# Substitutions in a minibinder against anti-sigma F factor

The binder covered a mostly helical surface of anti-sigma F factor, where acidic side chains lay alongside exposed hydrophobic ones, and extended onto a neighbouring loop.

Target sequence: MYDNSMKIEFISKSQNESFARVSVAAFVSQLDPTLDELTDVKTAVSEAVTNSIIHGYENKEGIVKIEASIKGRELILIVEDNGIGIENIDMAMQPLYTSKPELERSGMGFTVMETFMDSLQVESEKNKGTRLIMKKVFNSLS

Starting minibinder, 89 residues: GMYVEEKDGRFIVHLAYKGDEFVGEVSERDAKNYRILIRVLEKNRGLADEYFRLLLENPKLSVTANFQILMRRNKPAVAAGFRAEIRAV

Backbone model:
């Protein structure tokens, strides 16, 4: 049971990246986040949505779904698309040798999400879309 | 110096520091993050020293793979630098 939650969905157009970022930021503001905490969430949302628009859907239009849920001081943020998915998640998340260029497609984006959120879980299969599950605990106010 | 070159729809990161030079092709999405990283490295010699040490030590890894190692080993400093540069834009 969550203390609060919201869901949004939108078509995979680049201008909706800012809509998603602002919407999630407005929702998490109820936790009275620090500027750093808010910047971290906004950055993670931007990377996640860009991943769905550019890599998930590429030249095609689809739906991006975001669910943000709060339990205590923890945000659970889920970003989901029904795009082309990721065939080998383990290789996409690991450091790459230069001889494997297909693995660069998941590049810095997942690293950035992992840096700014407390955790990132990726659920994906080829042609079944991608679901990014991120969590962040918001600290007590100073 | 350090910069990202856009050439015929391709993005190439150029990393030159203290006489060492590295080049890597990156995705359009990663180009944005590399521009931020470059500004972080320009303002933090400790991180720049460490990143270039990793590049020299791991010649078989891509520039992105070496950044992932840098991030994991120096998470507070890299995150703080990124936040500062993101807010400056």
């Amino acid at each position: 049971m969550y203390d609060n939650s919201m869901k949004i969905e939108f078509i995979s157009k680049s201008q909706n990246e800012s809509f998603a970022r602002v919407s999630v930021a407005a929702f998490v503001s109820q936790l009275d986040p620090t500027l750093d905490e808010l910047t971290d969430v906004k950055t993670a949302v931007s990377e996640a949505v860009t991943n769905s628009i550019i890599h998930g859907y590429e030249n095609k239009e689809g739906i991006v779904k975001i669910e943000a849920s709060i339990k205590g001081r923890e945000l659970i943020l889920i970003v989901e698309d029904n795009g082309i998915g990721i065939e080998n998640i383990d290789m996409a998340m690991q450091p790459l040798y230069t001889s494997k260029p297909e693995l660069e497609r998941s590049g810095m984006g997942f690293t950035v999400m992992e840096t700014f959120m407390d955790s990132l879980q990726v659920e994906s299969e080829k042609n079944k879309g991608t679901r990014l599950i991120m969590k962040k605990v918001f600290n007590s106010l100073s | 110096g350090m910069y990202v070159e856009e050439k015929d729809g391709r993005f190439i990161v150029h990393l030159a520091y203290k006489g060492d030079e590295f080049v890597g092709e990156v995705s359009e999405r990663d180009a944005k993050n590399y521009r931020i990283l470059i500004r972080v490295l320009e303002k933090n010699r400790g991180l720049a020293d460490e990143y270039f040490r990793l590049l020299l030590e791991n010649p078989k890894l891509s520039v992105t793979a070496n950044f992932q190692i840098l991030m994991r080993r120096n998470k507070p400093a890299v995150a703080a630098g990124f936040r500062a540069e993101i807010r400056a834009v």

Nothing here was measured: structures and outcomes alike were computed. A script chose the substitutions, and each variant was built on and compared with the parent, meaning the best design up to that point.

1. Y34M, M71Y and R87L together ranked lower. In the parent, Tyr34 lay against target Met108, Met71 against target Thr111 and Thr115, and Arg87 reached target Leu35, Asp36 and Thr39. The variant could not be placed reliably on the target, so the loss could not be traced to any particular contact.

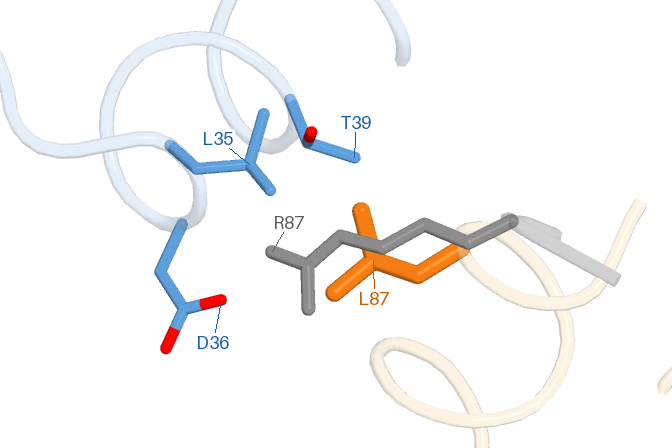
R87L beside target Leu35, Asp36 and Thr39, with the old side chain gray, the new one orange and target residues blue. Dashes in these pictures mark polar contacts in a single prediction; the text follows the consensus of the predictions, so the two can differ.

2. With N33L, F67M and R87L, computed binding went down sharply. The parent's Asn33 had hydrogen-bonded to target Glu47 and, like its Phe67, touched target Met108. A leucine side chain cannot make that bond, which may have contributed, but the binding geometry was too uncertain to interpret.

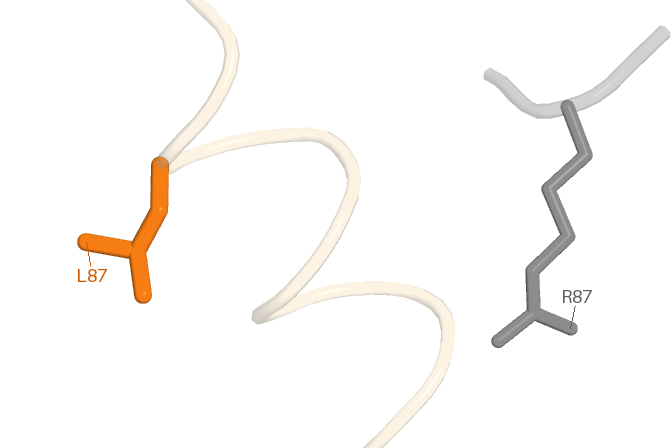
R87L, with the parent superimposed on the variant's pose.

3. R87L alone probably ranked lower. Leucine could not reproduce the arginine's salt bridge to target Asp36 or its hydrogen bond to target Thr39. That may have mattered in this parent, although no dependable model of the complex emerged.

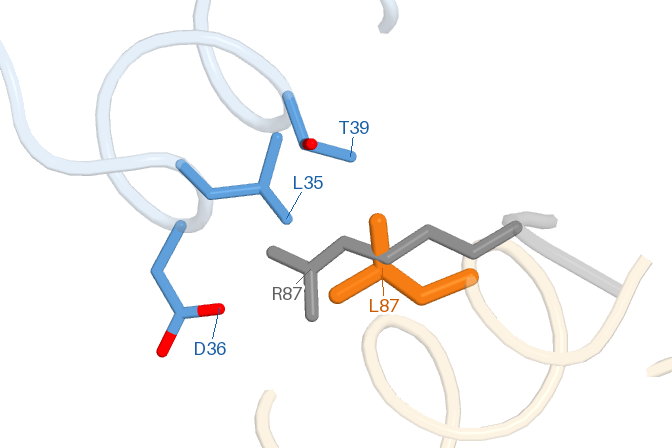
R87L near target Leu35, Asp36 and Thr39.

4. Y34F ranked higher and became the parent. The ring, on binder helix 1, rested against target Met108 with or without its hydroxyl. A less polar ring plausibly suited the methionine better, though the contacts themselves offered no clear explanation.

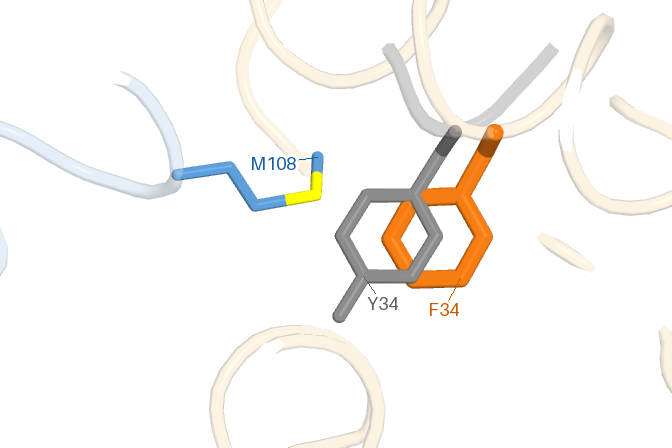
Y34F next to target Met108.

5. R29N with R87L left the ranking about the same, and the parent stayed. Binder Asn29 replaced the arginine's salt bridge to target Glu47 with a hydrogen bond and no longer reached target His55. Binder Leu87 kept only the contact with target Leu35. Neither arginine appeared essential in this background.

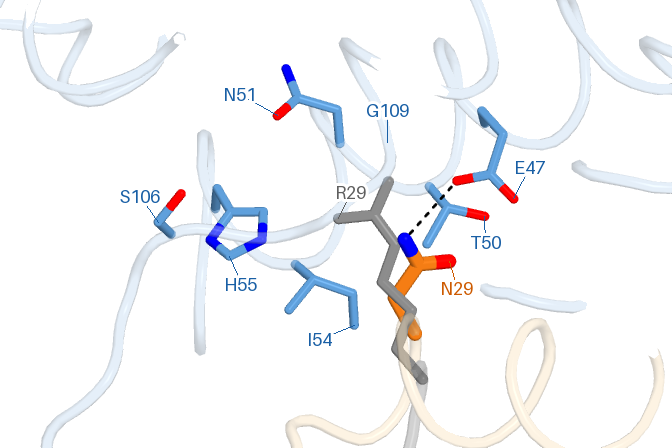
R29N among target Glu47, Thr50, Asn51 and His55.

6. The predicted effect of R29H with R87L was roughly neutral. Binder His29 hydrogen-bonded to target Glu47 and lay against target Thr50, much as asparagine had, while binder Leu87 again met target Leu35. Position 29 seemed to accept quite different hydrogen-bond donors.

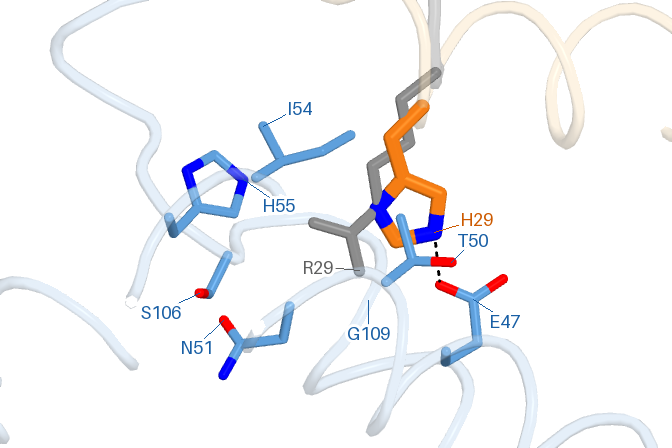
R29H among target Glu47, Thr50, Asn51 and His55.

7. M71Q and R87H had a strongly negative predicted effect. The parent's Met71, on helix 3, had nestled against target Thr111, Val112 and Thr115, where a polar amide might be costly to bury. Histidine also shortened the binder's reach toward target Asp36. The variant's placement was uncertain, and the two effects could not be separated.

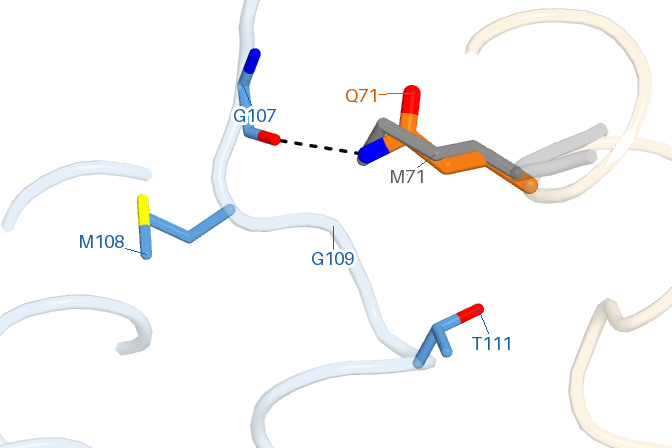
M71Q with target Gly107, Met108, Gly109 and Thr111, the parent overlaid on the variant's pose.

8. R29N, F67M and F82M ranked far higher, and all three were carried forward. Binder Asn29 hydrogen-bonded to target Glu47, while the methionines at 67 and 82 took over the rings' contacts with target Met108 and Phe116, respectively. Binder Leu37 also came to touch target Met108. Flexible side chains may have fitted these hydrophobic spots better than rigid rings, but no substitution was tested alone, and F67M had also been part of the much lower-ranked variant 2.

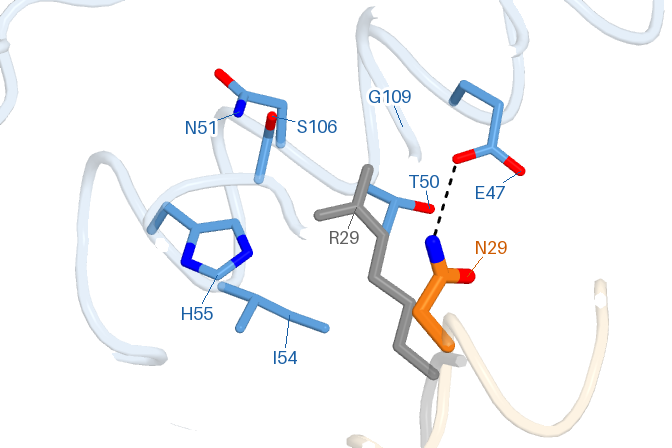
R29N with target Glu47, Thr50, Ile54 and His55.

9. Computed binding went up slightly with T64I and V89Q, giving a new parent. On binder helix 3, Ile64 touched target Met108 as threonine had, but offered a wholly nonpolar surface. Binder residue 89 made no lasting contact with the target in either form, so the isoleucine was the likelier contributor.

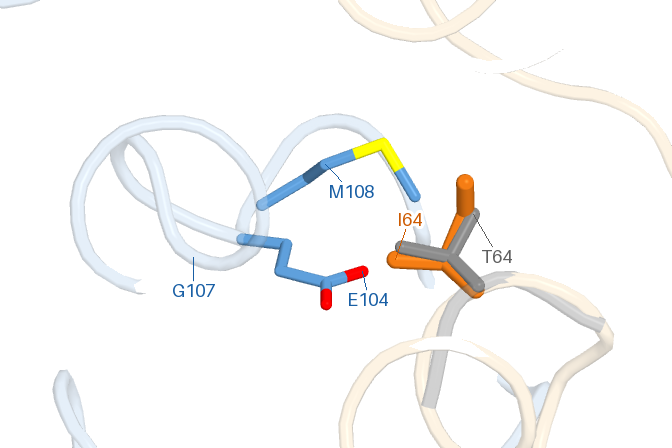
T64I beside target Glu104, Gly107 and Met108.

10. L61H, M82F and R83Y ranked far lower. Binder His61 and Phe82 still met target Tyr97 and Phe116, respectively. On helix 4, Tyr83 gave up the arginine's salt bridge to target Asp40 and hydrogen-bonded to target Asp36 and the Leu35 backbone, while binder Lys75 lost its hold on target Glu114 and Thr115. The missing charge pair or the restored ring could have unsettled this helix, though His61 could not be excluded.

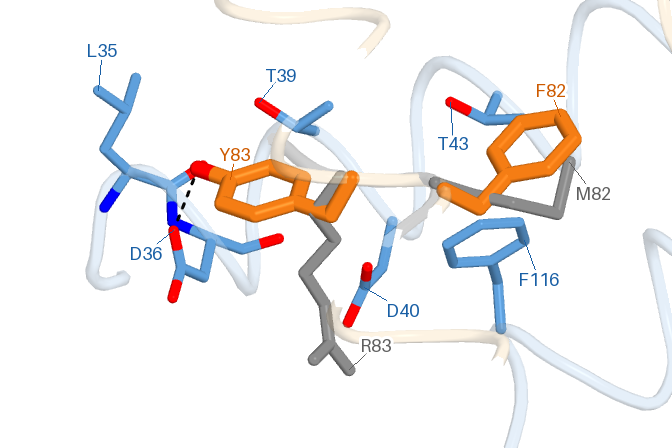
R83Y and M82F with target Leu35, Asp36, Thr39, Asp40 and Phe116.

11. Q68E made no appreciable difference to computed binding and was not kept. Binder Glu68, on helix 3, still touched target Met108 and hydrogen-bonded to target Thr111. Lacking the amide donor, it lost the bond to the backbone of target Gly107, which was apparently dispensable or offset by changes elsewhere.

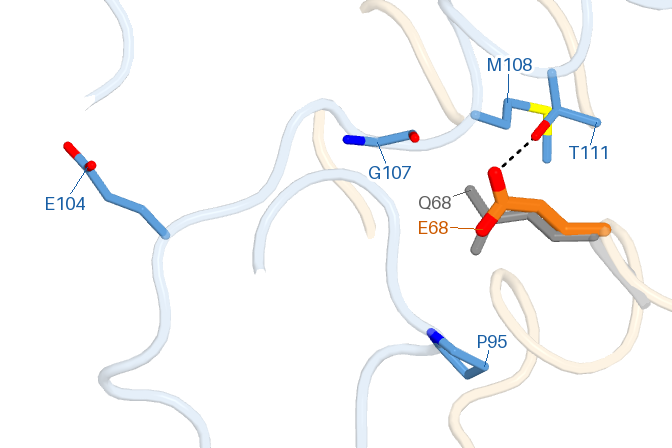
Q68E near target Gly107, Met108 and Thr111.

12. For D30L with N33E, the predicted effect was large and negative. Binder Leu30 lay against target Arg105 and Met108, where aspartate had only grazed the methionine. Binder Glu33, however, put a negative charge beside target Glu47 in place of a hydrogen bond, and binder Asn29, Phe34 and Leu37 all lost contacts. Repulsion displacing helix 1 was a reasonable inference, although Leu30 may have shared the blame.

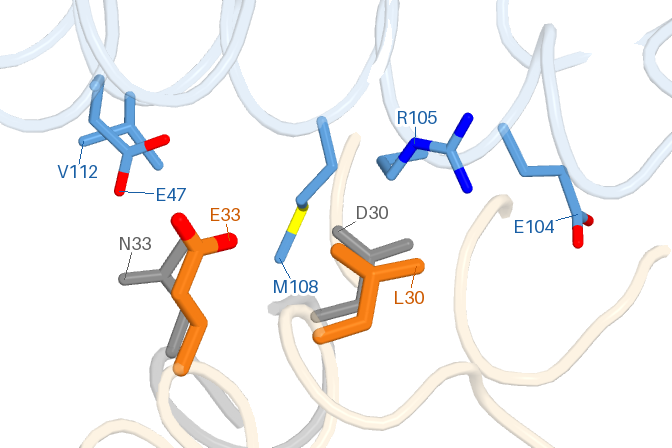
N33E and D30L with target Glu47, Glu104, Arg105 and Met108.

13. D30Y, L37V and A79S sent computed binding steeply down. In the parent, Leu37 touched target Met108, Asp30 brushed it, and Ala79 sat against target Phe116. Added bulk at 30, shorter reach at 37 or a hydroxyl at 79 could each have disturbed these hydrophobic contacts, but there was no trustworthy pose to decide among them.

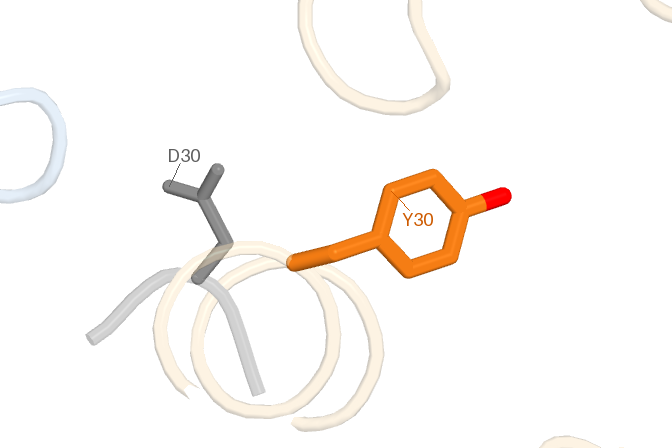
D30Y, with the parent superimposed on the variant's pose.

14. L61Y ranked about level with the parent, which was retained. In the binder loop, Tyr61 leaned on target Tyr97 as leucine had and added a main-chain hydrogen bond to it. Elsewhere, binder Phe34 and Met67 lost touch with target Met108, perhaps cancelling any local gain.

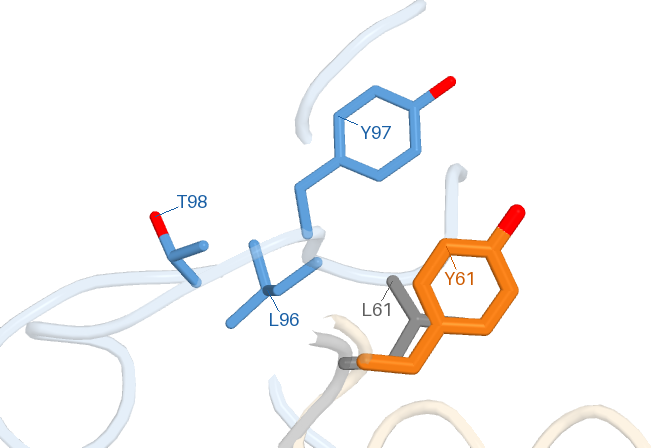
L61Y alongside target Leu96, Tyr97 and Thr98.

15. Combining L61Y with R87L left computed binding essentially unchanged. Binder Tyr61 touched and hydrogen-bonded to target Tyr97. Binder Leu87 lost the salt bridge to target Asp36 but rested against target Leu35 and Thr39, suggesting again that nonpolar contact could suffice at this end of helix 4.

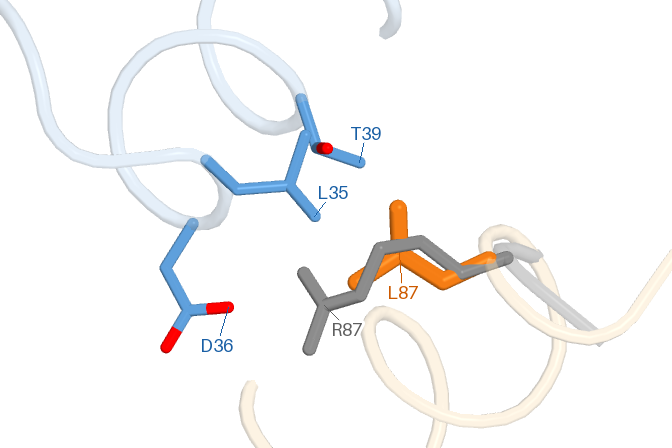
R87L with target Leu35, Asp36 and Thr39.

16. I69S, R72N and R87D had a negative predicted effect. Binder Ser69 only skimmed target Pro95, against which isoleucine had rested. Binder Asn72 lost the arginine's salt bridge to target Glu114 and its hydrogen bonds to target Met93 and Thr111. Binder Asp87 still bonded to target Thr39 but brought a like charge close to target Asp36. Any of these could have cost the variant its rank.

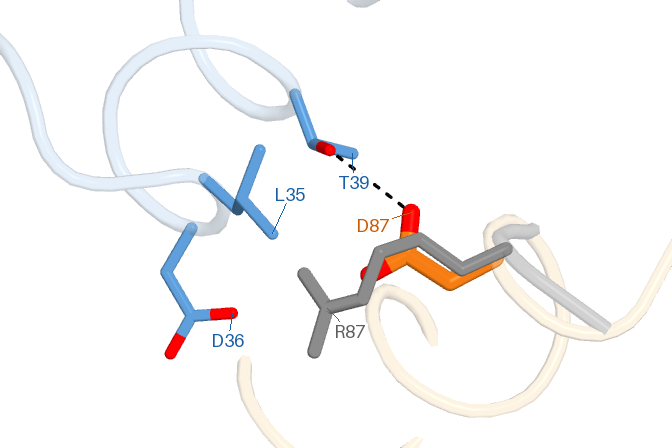
R87D beside target Leu35, Asp36 and Thr39.

17. L61Y, I64T and R87L ranked lower. Binder Tyr61 and Leu87 stayed against target Tyr97 and Leu35, but binder Thr64 made only glancing contact with target Glu104 and Met108. I64T was the sole difference from the neutral variant 15, which pointed to a benefit from isoleucine, probably through its contact with target Met108.

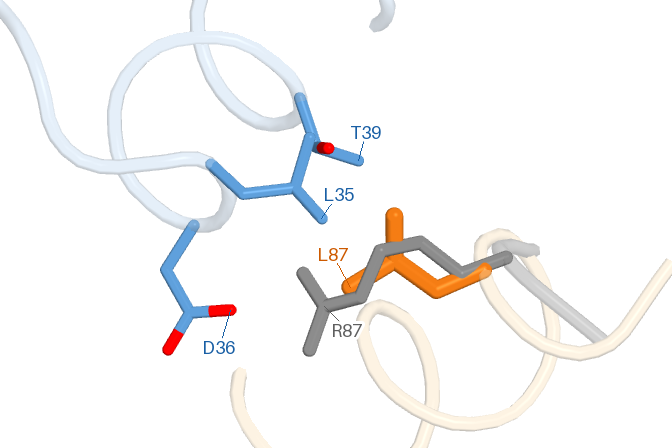
R87L next to target Leu35, Asp36 and Thr39.

The best design overall was variant 9, carrying R29N, Y34F, T64I, F67M, F82M and V89Q. It ranked far higher than the start, and its interface was predicted with confidence.

Final sequence: GMYVEEKDGRFIVHLAYKGDEFVGEVSENDAKNFRILIRVLEKNRGLADEYFRLLLENPKLSVIANMQILMRRNKPAVAAGMRAEIRAQ

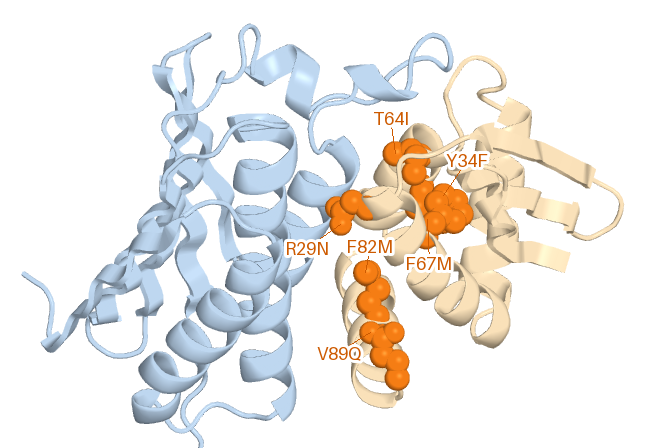
The final complex, with the target pale blue, the binder pale orange and side chains that differ from the start as orange spheres.

The predictions favored a hydrophobic enclosure for target Met108, built from binder Phe34, Leu37, Ile64 and Met67, with the clearest evidence for phenylalanine at 34 and isoleucine at 64. Binder Met71 continued this surface over target Thr111 and Val112, and binder Ala79 and Met82 covered target Phe116. The methionines at 67 and 82 were favored only as part of a combination.

Around that core, the preferred design met the target's acids with donors or positive charges: binder Asn29 and Asn33 at target Glu47, binder Arg72 at target Glu114, and binder Arg83 at target Asp40. Binder residues 60 to 62 followed the target loop through main-chain hydrogen bonds, with leucine or tyrosine acceptable at 61. Binder positions 29 and 68 allowed some polar alternatives, and 87 tolerated leucine in the later parents.

The changes to avoid, all inferred from combined substitutions, were acidic side chains facing target Glu47 or Asp36, loss of the binder arginines at 72 or 83, and smaller or more polar residues at binder positions 37, 69, 71 and 79.